Client: The target is ferrous iron transport protein A from Eubacteriales: MNFCSLDTVKIGKTSKIIDINCNQLIKRRLFDLGIIENSNITPVFRSPFKDPTAYLIRGTIIALRSEDTQKIIVTI

The starting nanobody, numbered sequentially, is: QVQLQESGGGLVQAGDSLRLSCAASGRTFSIIAMGWFRQAPGKEREFVAGISWSGGITHYADFVKGRFTISRDNVKNTVYLQMNSLKPEDTAVYYCAALRASFYGRYIYFKAYWGQGTQVTVSS

Here is the predicted structure of the unmutated complex.
């Protein structure tokens, strides 16, 4: 089982959230957006300005920036 | 805002081909990407294919394995999904999605618009 940070996952590749290593305020905000452990998440579009990236999670599309996704650990 | 209308779904046999179309109307000038997603009964909606609006850059989910091709017609504001070598596992409602970008200073916000879906059924 290989772990990596979410920001390194290729567009179109589905991964599973294992751990969210953000501070508790940011972690709570991510939880409210449906970004929780064991959820599937797929990057579907990367901004031409490099940030943010659009992600499919729980049937919705949300935008996340690399400063947050670098702290989200996933498995493929 | 943005309205999306899918078409081209139907009932086909394994090994057959189908071509899905998605026409975008409304405030289409701020669309930065379009894509296809699918949802089978009891399963999560999953990404199938995407295309950037300006650059024509395409991405595909791993399960596609070269069987599907996304393309677009900028004049008609339409994206297509050519689906070849269909399998029973491809049975799902296929949804078109469009992403609009909004800029507030240096911040970029995305809003997703979804079509109503078109059913694809692949019998063995």
């Amino acid at each position: 089982m290989n772990f990596c940070s979410l920001d390194t996952v290729k567009i179109g590749k589905t991964s599973k959230i294992i751990d969210i290593n953000c501070n508790q305020l940011i972690k709570r905000r991510l939880f409210d957006l449906g970004i929780i452990e064991n959820s599937n998440i797929t990057p579907v579009f990367r901004s031409p300005f490099k940030d943010p990236t659009a992600y499919l999670i729980r049937g919705t599309i949300i935008a996340l920036r690399s400063e947050d996704t670098q702290k989200i650990i996933v498995t493929i | 805002q943005v309205q999306l209308q899918e078409s081209g779904g139907g009932l086909v046999q394994a090994g057959d081909s189908l071509r899905l179309s998605c026409a975008a109307s409304g405030r289409t000038f701020s669309i930065i990407a379009m894509g296809w997603f699918r949802q089978a009964p009891g399963k999560e909606r999953e990404f199938v294919a995407g295309i950037s609006w300006s650059g024509g850059i395409t991405h595909y989910a791993d399960f596609v394995k070269g069987r599907f091709t996304i393309s677009r017609d900028n004049v008609k504001n339409t994206v297509y999904l050519q689906m070849n070598s269909l399998k029973p596992e491809d049975t799902a409602v296929y949804y078109c999605a469009a992403l609009r970008a909004s800029f507030y200073g240096r911040y970029i916000y995305f809003k997703a618009y979804w079509g109503q879906g078109t059913q694809v059924t692949v019998s063995s």

Consultant: Every structure and outcome here is an unverified prediction from a model, not a measurement.

Client: Binder Leu99, Ile108 and Phe110 lie in CDR3. Leu99 touches target Phe45 and Ile61, Ile108 touches Phe49 and Pro52, and Phe110 spans Phe45, Pro52, Thr53, Ala54 and Ala63. Does p.Leu99Gln + p.Ile108Leu + p.Phe110Leu disrupt association?

Consultant: Yes, predicted association is severely disrupted, and no reliable pose emerges. A polar amide and a lost ring probably suit this hydrophobic patch poorly, though their effects can't be separated.

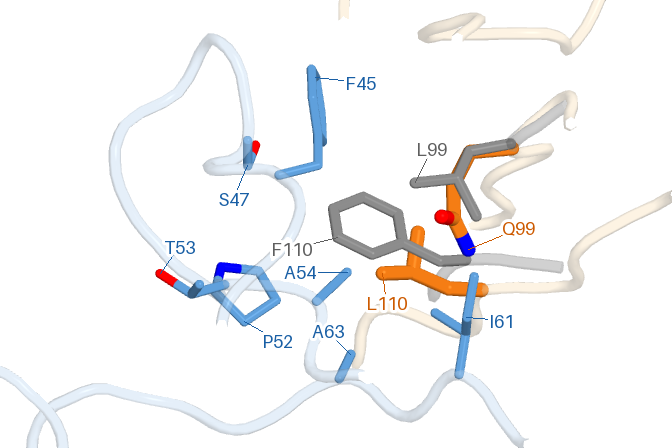
p.Leu99Gln and p.Phe110Leu near target Phe45, Pro52 and Ile61, with old side chains gray, new ones orange and target residues blue. In every panel, a dashed line is a polar contact in that particular model; a bond that most other predictions lack is treated as absent in the text.

Client: Might p.Leu99Asn + p.Ile108Phe, replacing two of those same contacts, make a weaker binder?

Consultant: Yes, a far weaker one in the model, with no dependable placement. Short, polar asparagine probably can't replace leucine's packing, although the added ring may contribute.

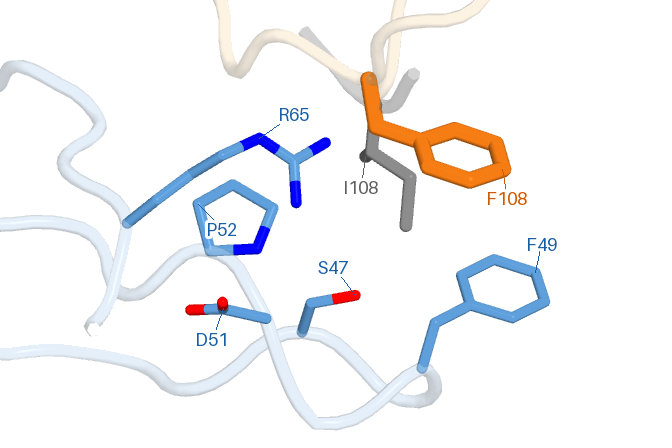
p.Ile108Phe near target Phe49 and Pro52.

Client: Binder Ile32, in CDR1, also rests on target Phe45. What does p.Ile32Asn + p.Leu99Lys + p.Phe110Trp do to binding?

Consultant: It greatly weakens predicted binding, leaving the pose uncertain. All three neighbors of target Phe45 change, and burying a charge and an amide there is plausibly costly.

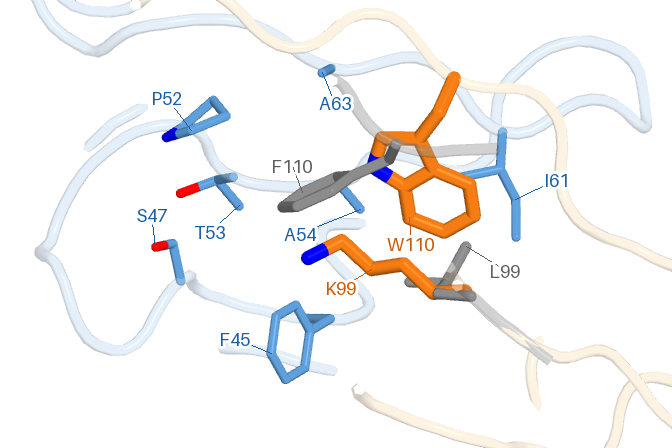
p.Phe110Trp and p.Leu99Lys near target Phe45 and Ile61, overlaid on the parent's pose.

Client: Binder Ser30 in CDR1 and Ala101 in CDR3 make no stable contact. Is binding worse or better with p.Ser30Gly + p.Ala101Leu?

Consultant: Better, by prediction, so this becomes the parent sequence. Gly30 stays clear, while Leu101 reaches target Phe49. That extra hydrophobic contact may help, but neither edit is tested alone.

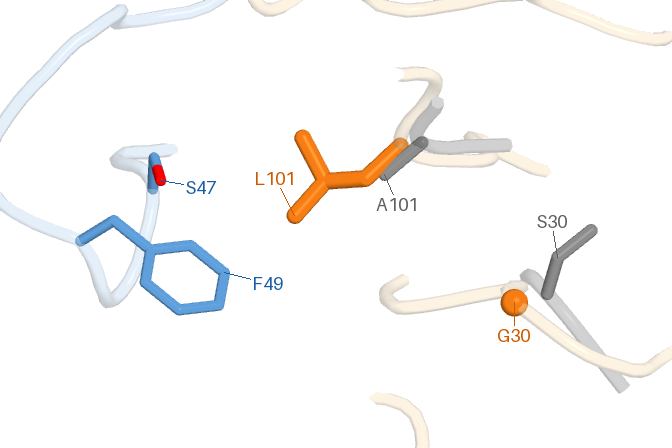
p.Ala101Leu and p.Ser30Gly with target Ser47 and Phe49.

Client: Binder Ile108 now touches just target Pro52, and Phe110 keeps its patch. How does p.Ile108Phe + p.Phe110Asp alter the interaction?

Consultant: The modelled interaction is sharply diminished, and the binder shifts. Phe108 meets target Pro52 and Arg65, Asp110 touches only Ile61, and binder Ile32 and Leu101 lose their contacts. A small carboxylate is probably a poor substitute for a broad, nonpolar ring.

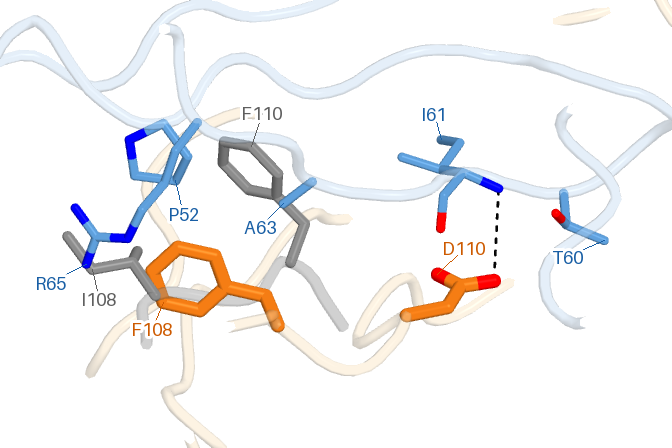
p.Phe110Asp and p.Ile108Phe near target Pro52, Ile61 and Arg65, with the parent overlaid on the variant's pose.

Client: In the binder's CDR3, Phe103 contacts target Phe49, and Ala112 contacts Ile61. Is p.Phe103Ile + p.Ala112Tyr stronger or weaker than the parent sequence?

Consultant: Much weaker, the model predicts, with no convincing pose. Tyrosine may not fit where alanine's methyl sits, though losing the ring at 103 could also matter.

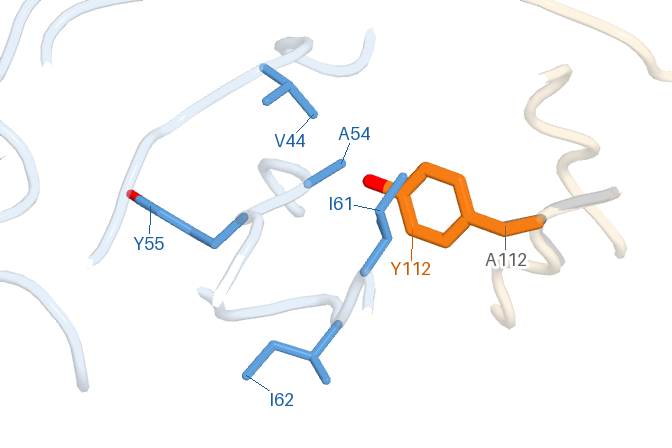
p.Ala112Tyr near target Ile61 and Ile62, overlaid on the parent's pose.

Client: Binder Ile32 lies against target Phe45, Ser52 in CDR2 only grazes it, and Arg106 in CDR3 has no lasting contact. Does p.Ile32Val + p.Ser52Asp + p.Arg106Gly disrupt association?

Consultant: No, predicted association is promoted, and all three edits join the parent sequence. Val32 and Asp52 both touch target Phe45, Gly106 stays clear, and binder framework Glu44 gains a hydrogen bond to target Asn40. A snugger fit around Phe45 is one possible explanation.

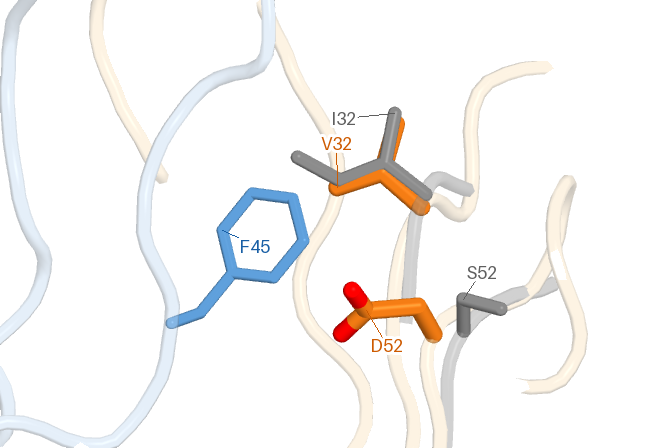
p.Ile32Val and p.Ser52Asp beside target Phe45.

Client: Binder Ala33, in CDR1, and Asp52 touch target Phe45, while Phe110's patch now includes Ser47. Would p.Ala33Gly + p.Asp52Glu + p.Phe110Tyr make a weaker binder?

Consultant: Not weaker, just about equivalent in the model, so the parent sequence stays. Tyr110 hydrogen-bonds to the backbone of target Ser47 and Pro52. However, all three positions loosen or lose contact with Phe45, and the bond to Asn40 disappears. Gains and losses may cancel.

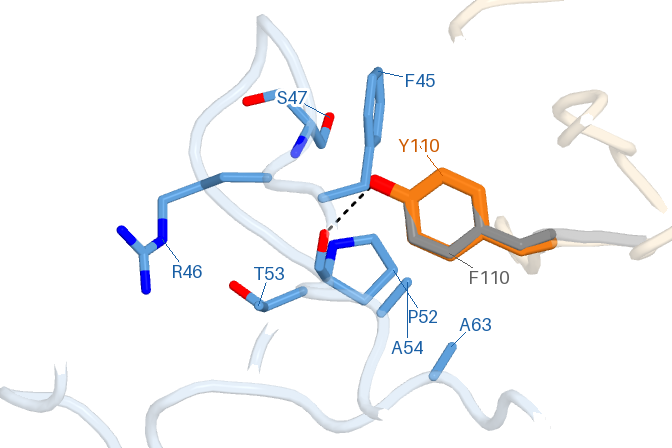
p.Phe110Tyr near target Phe45, Ser47 and Pro52.

Client: Binder Gly55 in CDR2 and Lys111 in CDR3 have no regular partner on the target. What does p.Gly55Thr + p.Lys111Asp do to binding?

Consultant: It strengthens predicted binding, and both edits are carried forward. Neither new residue makes a stable contact, so contacts don't explain the gain.

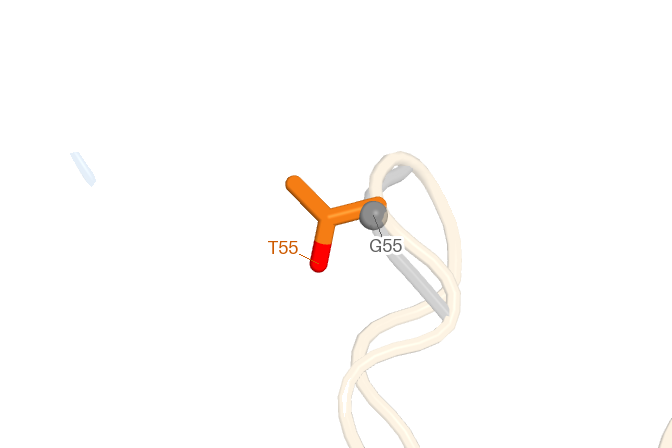
p.Gly55Thr, with no target residue close enough to draw.

Client: At those same noncontacting positions, is binding worse or better with p.Thr55Asp + p.Asp111Pro?

Consultant: Neither; predicted binding is about unchanged, and the parent sequence stands. Both remain off the target, although binder Phe110 loses target Thr53. A negative charge at 111 therefore seems dispensable.

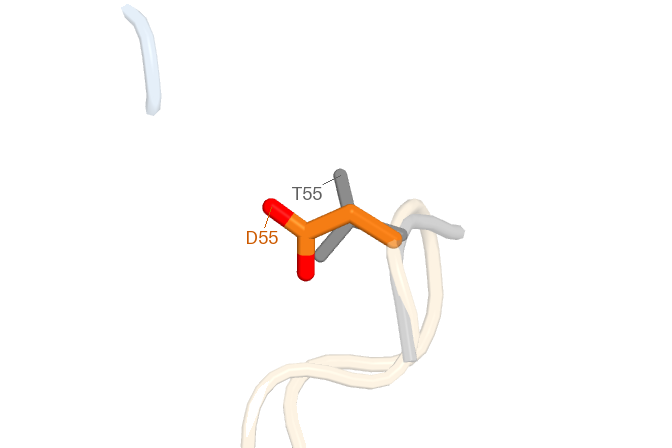
p.Thr55Asp, with no target residue within drawing range.

Client: Binder Val32 touches target Phe45, and Phe110 covers Phe45, Pro52, Thr53, Ala54 and Ala63. How does p.Val32Ile + p.Phe110Trp alter the interaction?

Consultant: The predicted interaction is diminished. Ile32 keeps target Phe45, while Trp110 gains Ser47 but loses Ala63, and binder Ile108 leaves target Pro52. The larger ring may fit less well, though this step also undoes an earlier edit.

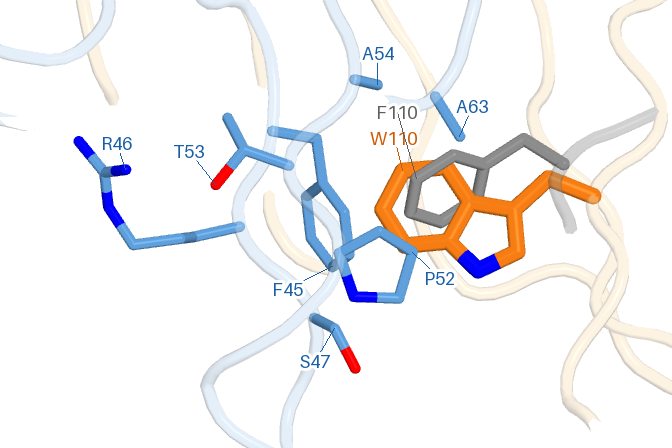
p.Phe110Trp near target Ser47, Pro52 and Ala63.

Client: Binder Asp52 touches target Phe45, Ala112 touches Ile61, and Leu101 by now has no consistent contact. Is p.Asp52Thr + p.Leu101Gln + p.Ala112Asp stronger or weaker than the parent sequence?

Consultant: Far weaker by prediction, without a trustworthy pose. A charge against hydrophobic target Ile61 is my main suspect, but the edits aren't separated.

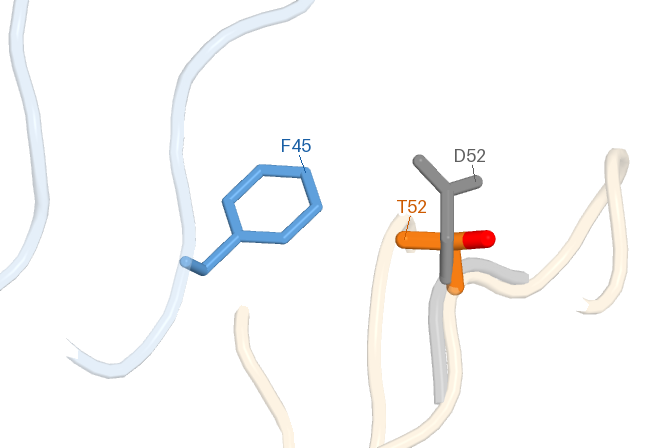
p.Asp52Thr beside target Phe45, overlaid on the parent's pose.

Client: Binder Ala33 meets target Phe45, and Leu99 bridges Phe45 and Ile61. Does p.Ala33Ser + p.Leu99Phe disrupt association?

Consultant: Yes, modelled association is badly disrupted. Ser33 retains target Phe45, but Phe99 holds only Ile61. The bond to Asn40 goes too, and added packing on target Lys13 and Phe49 doesn't compensate. Position 99 seems to need leucine's shape as well as its hydrophobicity.

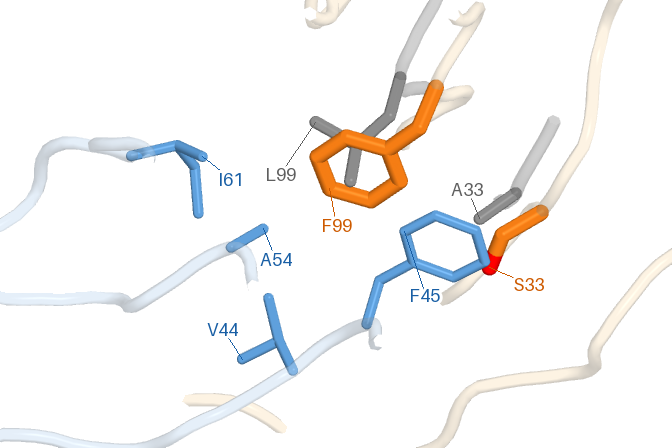
p.Leu99Phe and p.Ala33Ser near target Phe45 and Ile61.

Client: Binder Val32 sits on target Phe45, and Ile108 on Pro52. Could you tell me whether p.Val32Leu + p.Ile108His makes a weaker binder?

Consultant: Not weaker; it is predicted to be equivalent, and isn't kept. Leu32 preserves its contact, while His108 has no stable one, suggesting that position 108 contributes little.

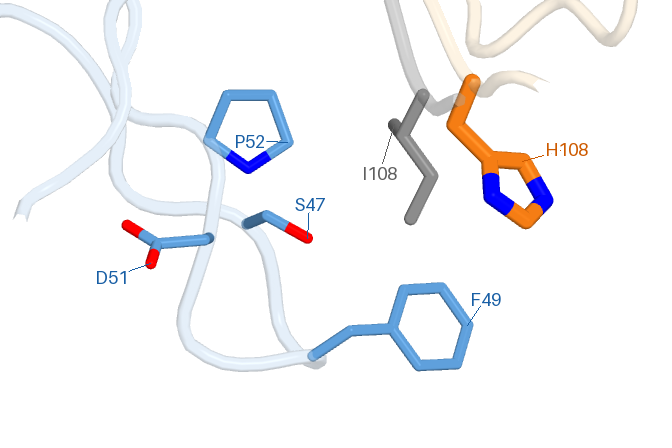
p.Ile108His near target Phe49 and Pro52.

Client: Binder Val32 and Asp52 both adjoin target Phe45. What does p.Val32Tyr + p.Asp52Tyr do to binding?

Consultant: Nothing notable; predicted binding holds steady, so the parent sequence remains. Both tyrosines hydrogen-bond to the backbone of target Arg46. Tyr52 keeps Phe45, Tyr32 moves to Arg46, Ser47 and Pro48, and Leu101 reaches Pro48. Binder Phe110 loses target Phe45, which may offset these gains.

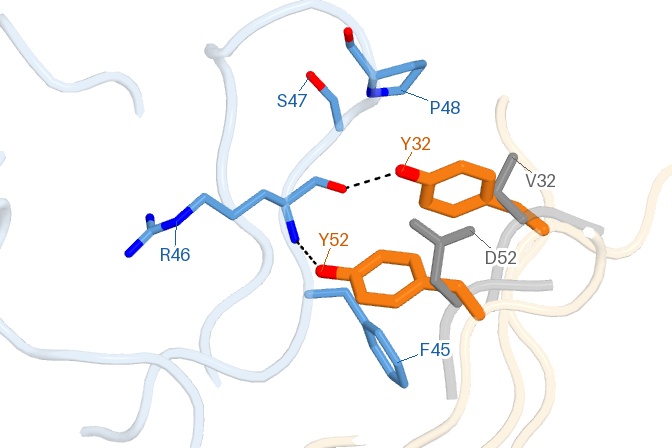
p.Val32Tyr and p.Asp52Tyr near target Phe45, Arg46 and Pro48.

Client: Binder Asp52 contacts target Phe45, Ile108 contacts Pro52, and Leu101 has no fixed partner. Is binding worse or better with p.Asp52Tyr + p.Leu101Thr + p.Ile108Phe?

Consultant: Worse, in the model. Tyr52 again meets target Phe45 and the Arg46 backbone, Phe108 keeps Pro52, and Thr101 stays clear. Binder Asp62 gains packing on target Lys13, but Phe110 loses Ala63. Since Tyr52 is tolerated in the previous step, the other edits are likelier causes.

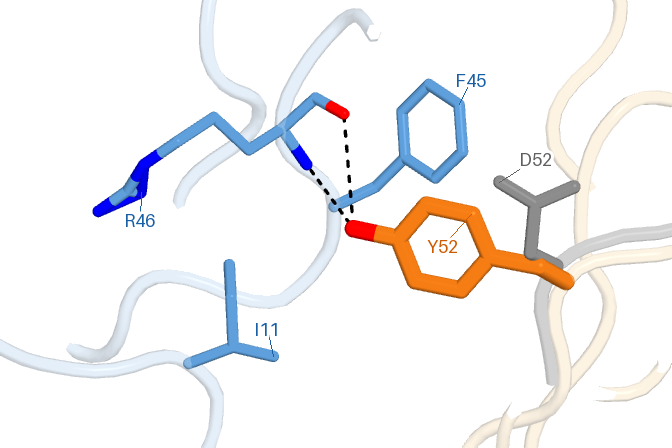
p.Asp52Tyr near target Phe45 and Arg46.

Client: Binder Ala33 and Leu99 share target Phe45, Leu99 also reaches Ile61, and Ile108 touches Pro52. How does p.Ala33Leu + p.Leu99Arg + p.Ile108Val alter the interaction?

Consultant: The predicted interaction is greatly diminished, with no settled pose. Arginine would bring charge into a hydrophobic contact, and Leu33 may crowd target Phe45.

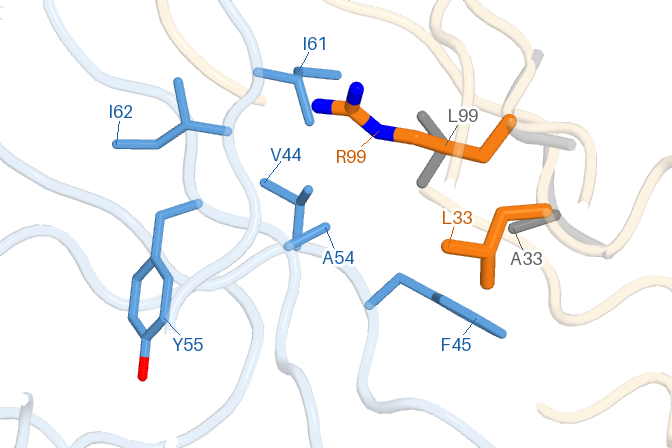
p.Leu99Arg and p.Ala33Leu near target Phe45 and Ile61, overlaid on the parent's pose.

Client: Binder Phe103 no longer holds a contact, while Phe110 covers its usual patch. Is p.Phe103Met + p.Phe110Tyr stronger or weaker than the parent sequence?

Consultant: Neither; it is predicted to be about on par, and isn't adopted. Met103 stays clear. Tyr110 keeps target Phe45, Pro52 and Ala54 and hydrogen-bonds to the Pro52 backbone, perhaps making up for losing Thr53 and Ala63.

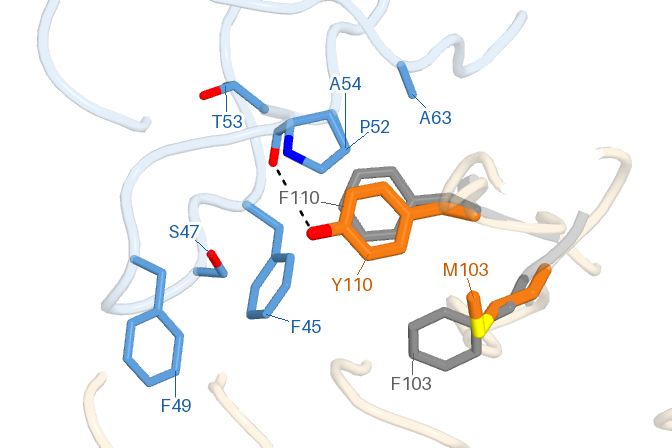
p.Phe110Tyr and p.Phe103Met with target Phe45, Phe49 and Pro52.

Client: Which design is best overall?

Consultant: The parent sequence carrying p.Ser30Gly + p.Ile32Val + p.Ser52Asp + p.Gly55Thr + p.Ala101Leu + p.Arg106Gly + p.Lys111Asp. It is predicted to bind far better than the start, with a confidently modelled interface: QVQLQESGGGLVQAGDSLRLSCAASGRTFGIVAMGWFRQAPGKEREFVAGIDWSTGITHYADFVKGRFTISRDNVKNTVYLQMNSLKPEDTAVYYCAALRLSFYGGYIYFDAYWGQGTQVTVSS

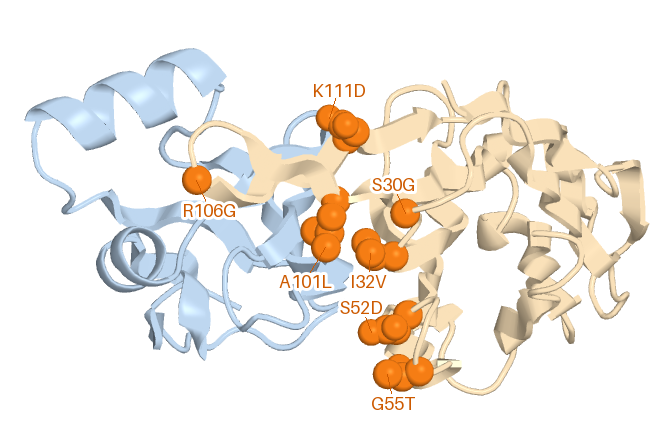
The final complex, with the target pale blue, the binder pale orange and changed side chains as orange spheres.

Client: What does this target want from a binder?

Consultant: The predictions favor hydrophobic cover over target Phe45 and Ile61. Binder Leu99 bridges them, and every variant replacing it fares far worse, though always alongside other edits. Position 110 suits phenylalanine or tyrosine, lying over target Pro52 and Ala54. Small residues are favored at binder 33 and 112, while 32 and 52 accept more variety, and 55 and 111 appear permissive.

The framework supplies much of the rest, though no step tests it. Binder Phe37, Phe47 and Trp114 together cover target Val44, Leu56 and Ile61, Glu44 hydrogen-bonds to target Asn40, and Asp62 forms a salt bridge with target Lys13.

The predictions argue against polar, charged or aromatic replacements at binder 99, aspartate or tryptophan at 110, and bulk or charge at 112. New hydrogen bonds bring no predicted gain here when they come at the expense of existing packing.